# Substitutions in a nanobody against an AtuA-like ferredoxin-fold protein

The target was a bacterial AtuA-like ferredoxin-fold domain-containing protein.

Target sequence: MRVMLHEVAHCRAGDKGDTSILSLFPFDDRHFADLEREVTTERVREHLAGQVRGEVVRYVLPKLCALQFRCRQALDGGVTTSLALDTHGKGMSSRLLAMEIELSG

Starting nanobody, numbered sequentially along the chain: QLQLVESGGGLVQPGGSLRLSCEASGFDDDLLYDGWYRQAPGKQRELVAYIFADGFTNYADSVKGRFTISRDNAKNTVYLQMNSLRPEDTAIYYCAKVVAEMPDITKDYWGKGTPVTVSS

In silico complex, binder last:
Amino acid sequence: MRVMLHEVAHCRAGDKGDTSILSLFPFDDRHFADLEREVTTERVREHLAGQVRGEVVRYVLPKLCALQFRCRQALDGGVTTSLALDTHGKGMSSRLLAMEIELSG
Amino acid sequence: QLQLVESGGGLVQPGGSLRLSCEASGFDDDLLYDGWYRQAPGKQRELVAYIFADGFTNYADSVKGRFTISRDNAKNTVYLQMNSLRPEDTAIYYCAKVVAEMPDITKDYWGKGTPVTVSS
């Protein structure tokens, strides 16, 4: 079953230096395995290509039931991203949540 | 290697407060998060609170509004301020530090624990 990521998860954005930090949490822990399988670094890099020029690295944080992505050289990676954004008028967390994924049965 | 030492535990009456500290020694390269866990006798270790490297915090529902996690980077120390303590908060409290090692791969460091007893 295909769903939009925002239907099954929430995402928080933060930063450290020139690195944007995106943390993805399922609303229901039963979907964590689907998130881990479907939200790969490759898909995140492709989905955010207009906002991230550098490396995307993923960490699996099972004790927090979360995935964390570190995205280097993100455009305007600091202050709320509002002034430098010329994408959908949305920050990186909202843009990531517009990804479609497949839930296993 | 990174070593973690918890302190600040003890015996306290219900409604009281304690402040736990977790001092890290050694280089800490790519911090992902610090956390506080607790384990009551006969129960599994459970997450109490965590703080990401960028300062975002989260809490177990049972402690929200009563406990506060914080970090002092200059002292390489993580704190857990515990207010309005209840008997059900009685446990051994462990700090943990999770660092990045390789893509998808992390390394966990744990302290030895500091006991907290809440009773009359």

All structures and binding outcomes described here were predicted by computation, and none came from an assay.

## Y33I+F56Q

Y33I+F56Q, in the binder's CDR1 and CDR2, was predicted to weaken binding greatly. In the starting design, which served as the initial baseline, Tyr33 lay against target Leu61 and Leu64, and Phe56 against target Arg12. The mutant lacked both rings and could not be placed reliably on the target, so neither substitution could be singled out. Both were dropped.

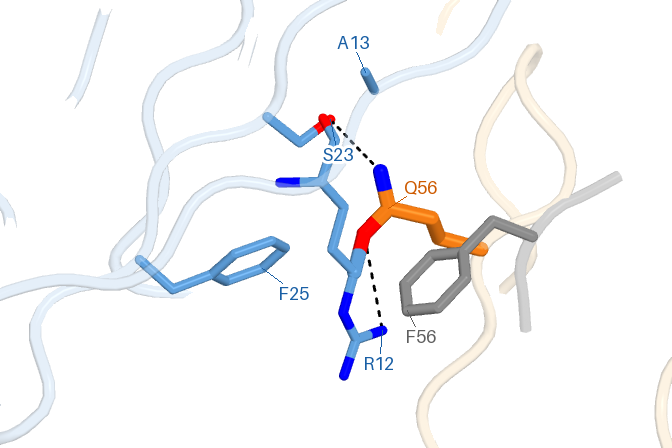
F56Q beside target Arg12, Ser23 and Phe25, with the old side chain in gray, the new one in orange and target residues in blue. These views use one predicted model apiece and draw its polar contacts as dashes; the text counts only contacts that most of the models share.

## L31I+L32Y+D104S

With L31I+L32Y+D104S, predicted affinity fell sharply. In the baseline's CDR1, the Leu31 backbone hydrogen-bonded to target Arg70, and Leu32 rested on target Tyr59. Binder Asp104, in CDR3, held target Arg58 through a salt bridge and a backbone hydrogen bond. A bulkier tyrosine may have fitted poorly at position 32, but the mutant's binding geometry was too uncertain to show this. The baseline was kept.

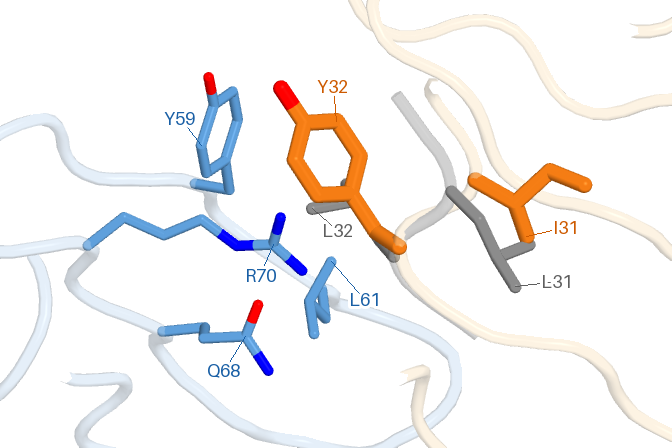
L32Y and L31I, overlaid on the baseline pose, near target Tyr59, Leu61, Gln68 and Arg70.

## F52D+D54G+D104I

Predicted affinity was far lower for F52D+D54G+D104I, which was discarded. Binder Phe52, in CDR2, had sat against target Ser23, Phe25 and Leu64, whereas binder Asp54 only grazed the surface. Putting a carboxylate on the largely nonpolar patch beneath Phe52 was plausibly costly. However, D104I also removed the charge paired with target Arg58, and no dependable model of the complex was available to separate these effects.

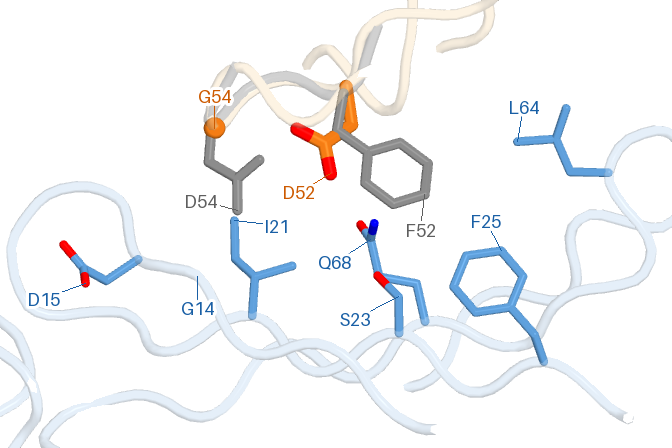
F52D and D54G, overlaid on the baseline pose, with target Gly14, Ile21, Ser23, Phe25 and Leu64.

## P103D

The CDR3 substitution P103D was predicted to strengthen binding, and this mutant became the baseline. Binder Pro103 had leaned on target Val57, while Asp103 instead made a backbone hydrogen bond to target Tyr59. The neighboring binder Asp104 lost its interactions with target Arg58 and Val60. Replacing proline frees the backbone and restores an amide hydrogen, so the benefit may have come from a rearrangement of this particular loop more than from the added charge.

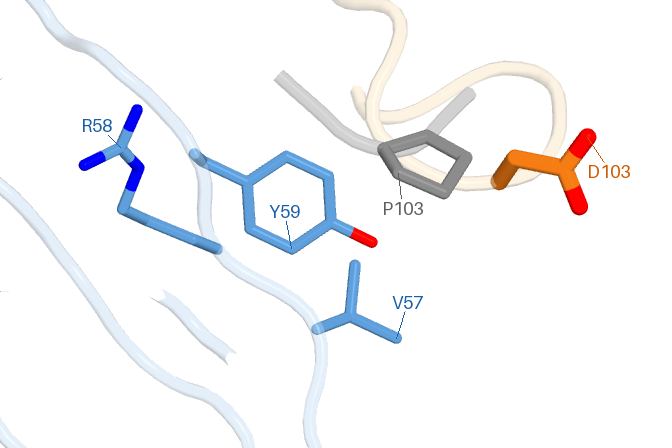
P103D alongside target Val57, Arg58 and Tyr59.

## L31A+Y33W+D54E

Predicted affinity decreased with L31A+Y33W+D54E, leaving the baseline in place. Binder Ala31 no longer made the backbone hydrogen bond to target Arg70, while Trp33 still met target Leu61 and Leu64. Binder Asp54 had formed a salt bridge with target Arg12 in this baseline, but the longer Glu54 lay against target Ile21 instead.

Elsewhere in the binder, Asp104 regained its salt bridge to target Arg58, Asp103 lost its bond to target Tyr59, and Trp110 left target Lys63. The decline could have reflected several of these scattered losses.

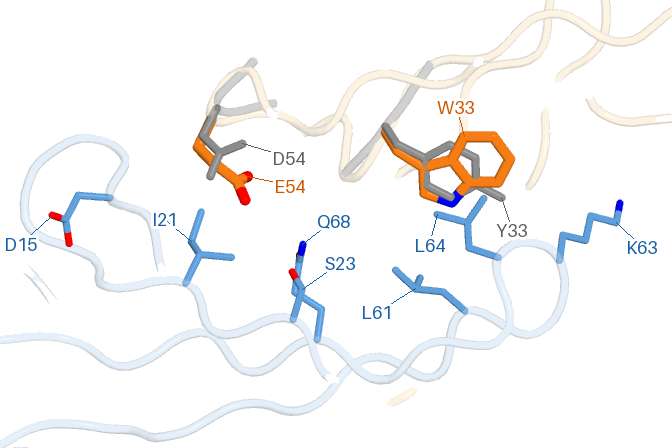
Y33W and D54E with target Ile21, Leu61, Lys63 and Leu64.

## D28T+A53D

D28T+A53D was predicted to boost binding. Binder position 28, in CDR1, made no lasting contact as either residue. In CDR2, Ala53 had only brushed target Arg70, whereas Asp53 formed salt bridges with both target Lys16 and Arg70, although the backbone bond from binder Leu31 to that arginine was lost. A carboxylate shared between two positive side chains was the likelier source of the gain, but it was not tested alone. Both substitutions were carried forward.

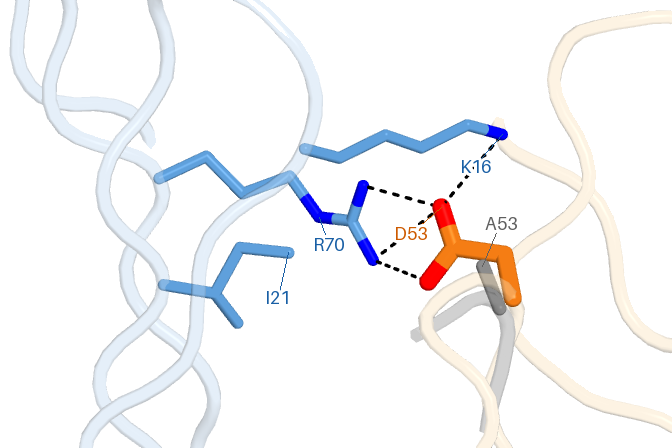
A53D near target Lys16, Ile21 and Arg70.

## D53E+D54G

For D53E+D54G, predicted affinity was much lower, and the mutant was set aside. Binder Glu53 kept the salt bridge with target Lys16 but not the one with Arg70. Binder Gly54 gave up the contacts that Asp54 had made with target Arg12 and Ile21. The Leu31 backbone bond returned, and binder Phe52 and Phe56 gained nonpolar contacts, without making up the difference. The longer acid may have been poorly spaced for its two partners, and glycine may also have loosened CDR2.

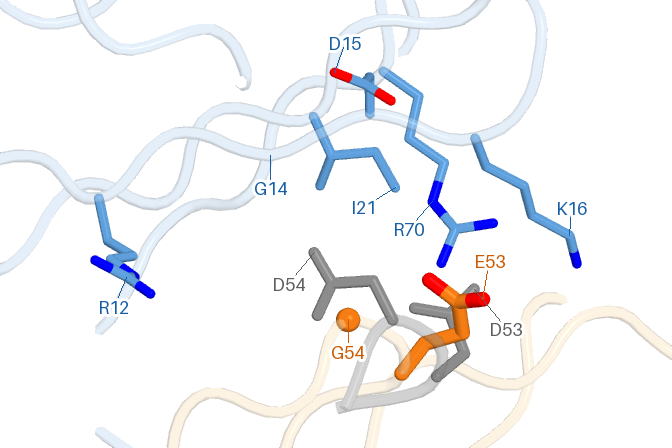
D53E and D54G with target Arg12, Lys16, Ile21 and Arg70.

## D54F+D103P+D104E

Predicted affinity rose with D54F+D103P+D104E, which became the baseline. At binder position 54, phenylalanine gave up the salt bridge to target Arg12 and covered target Gly14 as well as Ile21. Because glycine has no side chain, it can leave room for a flat ring to approach the backbone.

In CDR3, the restored Pro103 lost the hydrogen bond to target Tyr59. Glu104, replacing a scarcely engaged aspartate, lay along target Val57 and Arg58 and hydrogen-bonded to target Thr41 and the Arg58 backbone. Its extra methylene probably supplied the reach, although this mutant did not separate the contributions of the two loops.

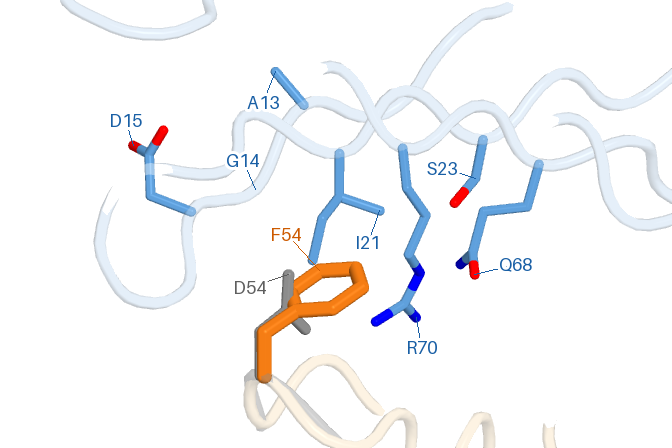
D54F beside target Gly14, Asp15 and Ile21.

## L32I

L32I left predicted affinity essentially unchanged and was not adopted. Binder Ile32 kept leucine's contact with target Tyr59 and also touched target Leu61, as did binder Phe52. The two aliphatic isomers appeared to serve about equally well, with no evident benefit from the added contacts.

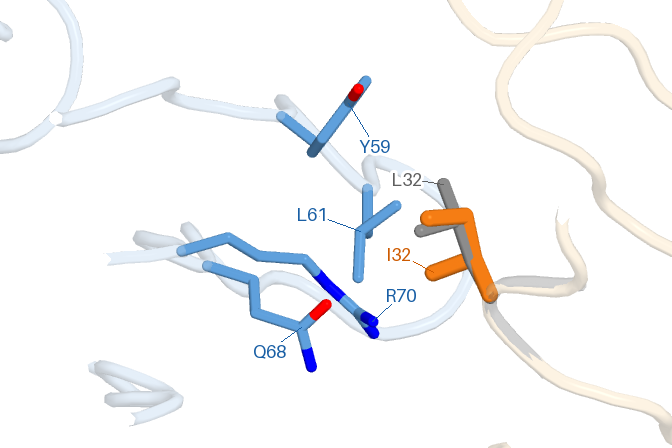
L32I with target Tyr59, Leu61, Gln68 and Arg70.

## L32I+F54D

L32I+F54D was predicted to diminish binding. Binder Ile32 again met target Tyr59 and Leu61. Binder Asp54 recovered the salt bridge to target Arg12 at the expense of the ring's contacts with target Gly14 and Ile21, and binder Glu104 lost its bond to target Thr41. Since L32I alone had been neutral, the decline pointed to F54D. Covering this nonpolar spot was probably worth more than the ion pair, and the baseline retained Phe54.

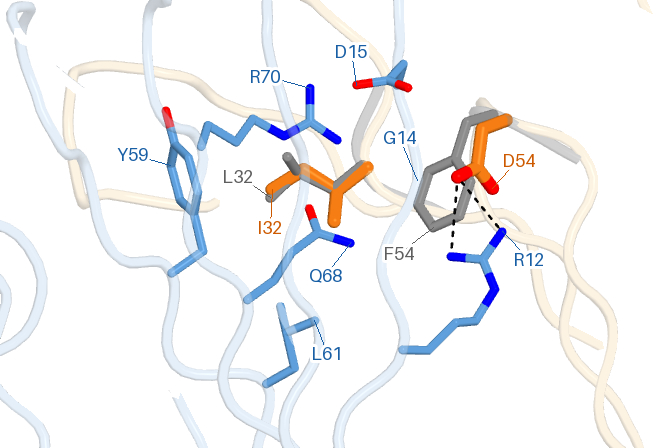
F54D and L32I near target Arg12, Gly14, Tyr59 and Leu61.

## F56D+D108E

Predicted affinity held roughly steady with F56D+D108E. Binder Asp56 replaced the ring's contact with target Arg12 by a salt bridge, and Glu108, in CDR3, preserved the ion pair with target Lys63 while also lying against it. New hydrogen bonds joined binder Tyr37 to the target Lys63 backbone and the binder Thr57 backbone to target Arg12, while binder Phe52 left target Ser23. These gains and losses seemed to balance, and neither substitution was kept.

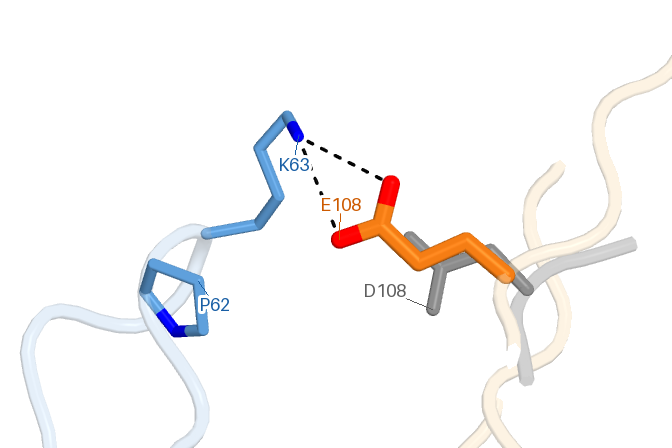
D108E beside target Pro62 and Lys63.

## Y50T+F56E

Y50T+F56E made no appreciable difference to predicted binding, so the baseline stood. Binder Thr50, in CDR2, still reached target Leu64 despite being smaller than tyrosine, and Glu56 formed a salt bridge with target Arg12. The hydrogen bonds from binder Tyr37 and Thr57 appeared again, but binder Phe52 lost contact with target Ser23 and Phe25. Arginine offers both a flat face and a positive charge, which may explain why a ring or either acid was tolerated at position 56.

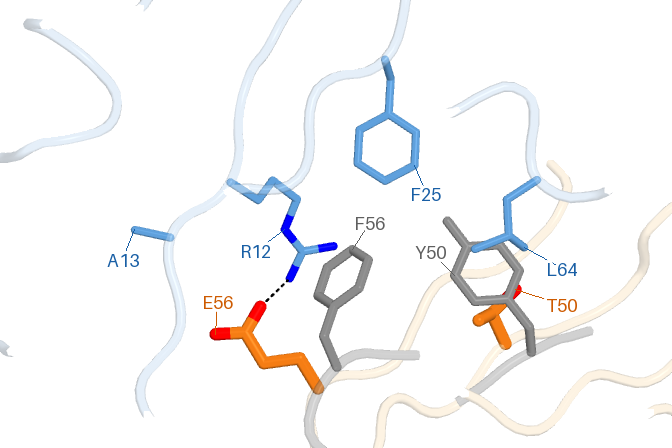
Y50T and F56E with target Arg12, Phe25 and Leu64.

## T106V

The CDR3 mutant T106V had about the same predicted affinity as the baseline. Exchanging threonine's hydroxyl for a methyl group preserved the contact with target Tyr59 and added one with target Leu61. The site seemed to accept a small branched side chain whether polar or not, and binder Thr106 was retained.

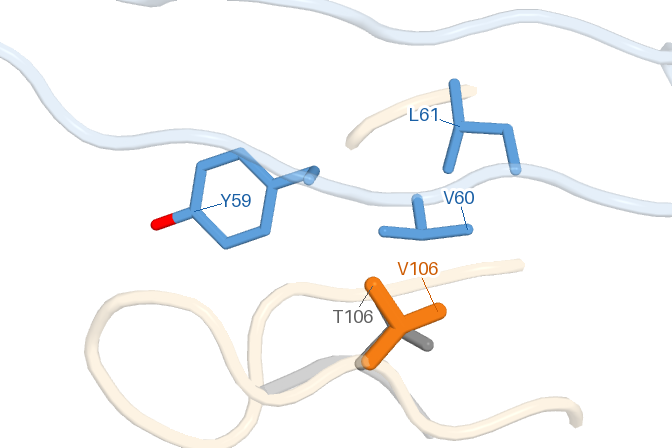
T106V alongside target Tyr59, Val60 and Leu61.

## D53S+P103D

With D53S+P103D, predicted affinity fell. Binder Ser53 offered only a hydrogen bond to target Arg70 in place of the salt bridges to Lys16 and Arg70. Binder Asp103 found no stable partner in this background, and Glu104 lost its bond to target Thr41. A restored Leu31 backbone bond and a contact between binder Phe54 and target Arg12 did not compensate.

Loss of the charge at position 53 was a likely cause, although P103D, favorable beside Asp104, may have been disruptive beside Glu104. The mutant was not carried forward.

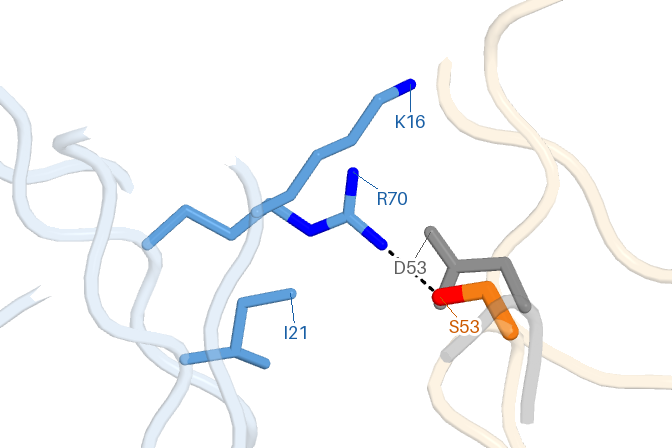
D53S near target Lys16, Ile21 and Arg70.

## D53K+F54W+P103S

D53K+F54W+P103S was predicted to weaken binding severely and was discarded. Binder Lys53 made no persistent contact, plausibly because target Lys16 and Arg70 repelled it, and that arginine paired instead with binder Asp30 and the Leu31 backbone. Binder Trp54 touched target Ile21 and Gln68 but no longer Gly14. In CDR3, Ser103 only skimmed target Val57, while Glu104 lost its hydrogen bonds to target Thr41 and Arg58. The charge reversal was the most obvious liability, though all three substitutions may have contributed.

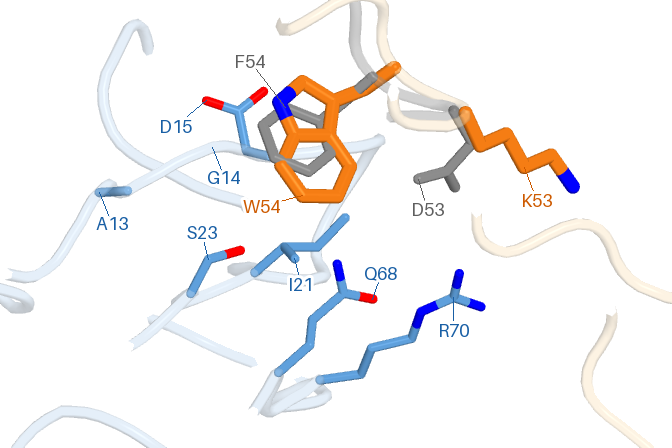
F54W and D53K with target Gly14, Ile21, Gln68 and Arg70.

## L32I+Y33S+Y50F

Predicted affinity was little changed by L32I+Y33S+Y50F, and the baseline was kept. Binder Ser33 lost most of tyrosine's contact with target Leu61 and Leu64. Meanwhile, binder Ile32 and Phe52 reached target Leu61, and binder Phe50 and Phe56 reached target Phe25. These neighbors may have made up for the missing ring by covering the same nonpolar surface.

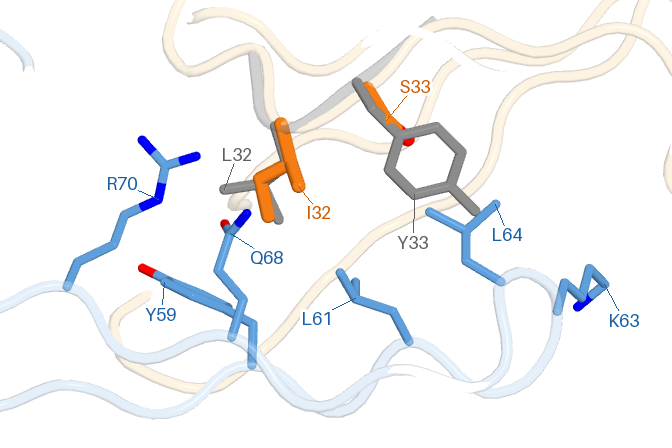
L32I and Y33S near target Tyr59, Leu61 and Leu64.

## L31E

L31E was predicted to leave binding about as it was. Like the leucine it replaced, binder Glu31 made only glancing contact with target Arg70 and formed no salt bridge. An acid merely in the vicinity of that arginine apparently added little, and the substitution was not retained.

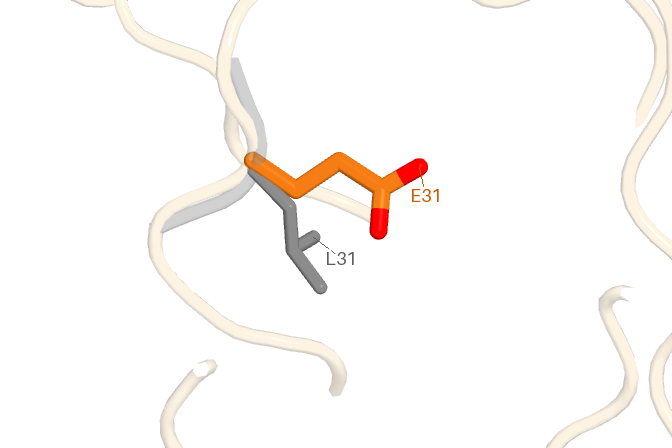
L31E, with no target residue close enough to be drawn.

## The final design: D28T+A53D+D54F+D104E

The best design overall was the baseline established by D54F+D103P+D104E. It differed from the start by D28T+A53D+D54F+D104E, position 103 having returned to proline. Its predicted affinity was far higher than that of the starting nanobody, and its interface was modelled with confidence.

Final sequence: QLQLVESGGGLVQPGGSLRLSCEASGFTDDLLYDGWYRQAPGKQRELVAYIFDFGFTNYADSVKGRFTISRDNAKNTVYLQMNSLRPEDTAIYYCAKVVAEMPEITKDYWGKGTPVTVSS

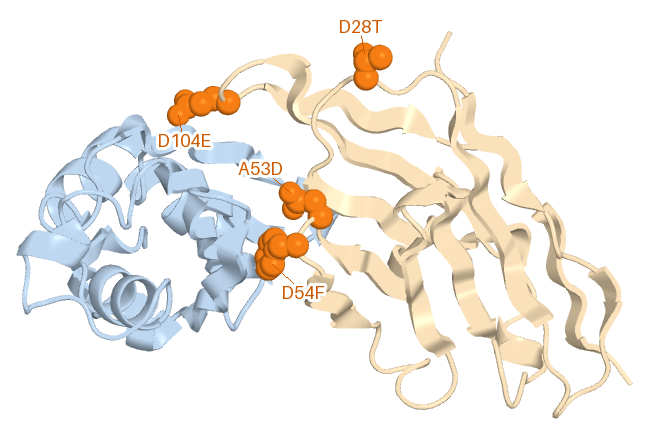
The whole final complex, with the target in pale blue, the binder in pale orange and side chains that differ from the start as orange spheres.

The predictions favored a nonpolar core flanked by well-placed acids. In the core, binder Phe52 covered target Ser23, Phe25 and Leu64, with binder Tyr33, Leu47 and Tyr50 also gathered around that leucine. Binder Leu32, Ala100 and Thr106 met target Tyr59.

Around this core, the favored binder had a short acid at position 53 to bridge target Lys16 and Arg70, and phenylalanine at 54 over target Gly14 and Ile21. It had glutamate at 104, following Pro103, to reach target Thr41 and the Arg58 backbone. Either acid served at binder position 108 opposite target Lys63, which also lay against framework Tyr37 and Trp110. Binder position 56 accepted phenylalanine or an acid against target Arg12, and positions 31, 32, 50 and 106 allowed some variation without predicted gain.

The predictions argued most directly against returning position 54 to aspartate. On the evidence of combined substitutions only, they also disfavored lengthening, neutralizing or reversing the charged side chain of Asp53, placing an acid at position 52, and removing the rings at 33 and 56 together.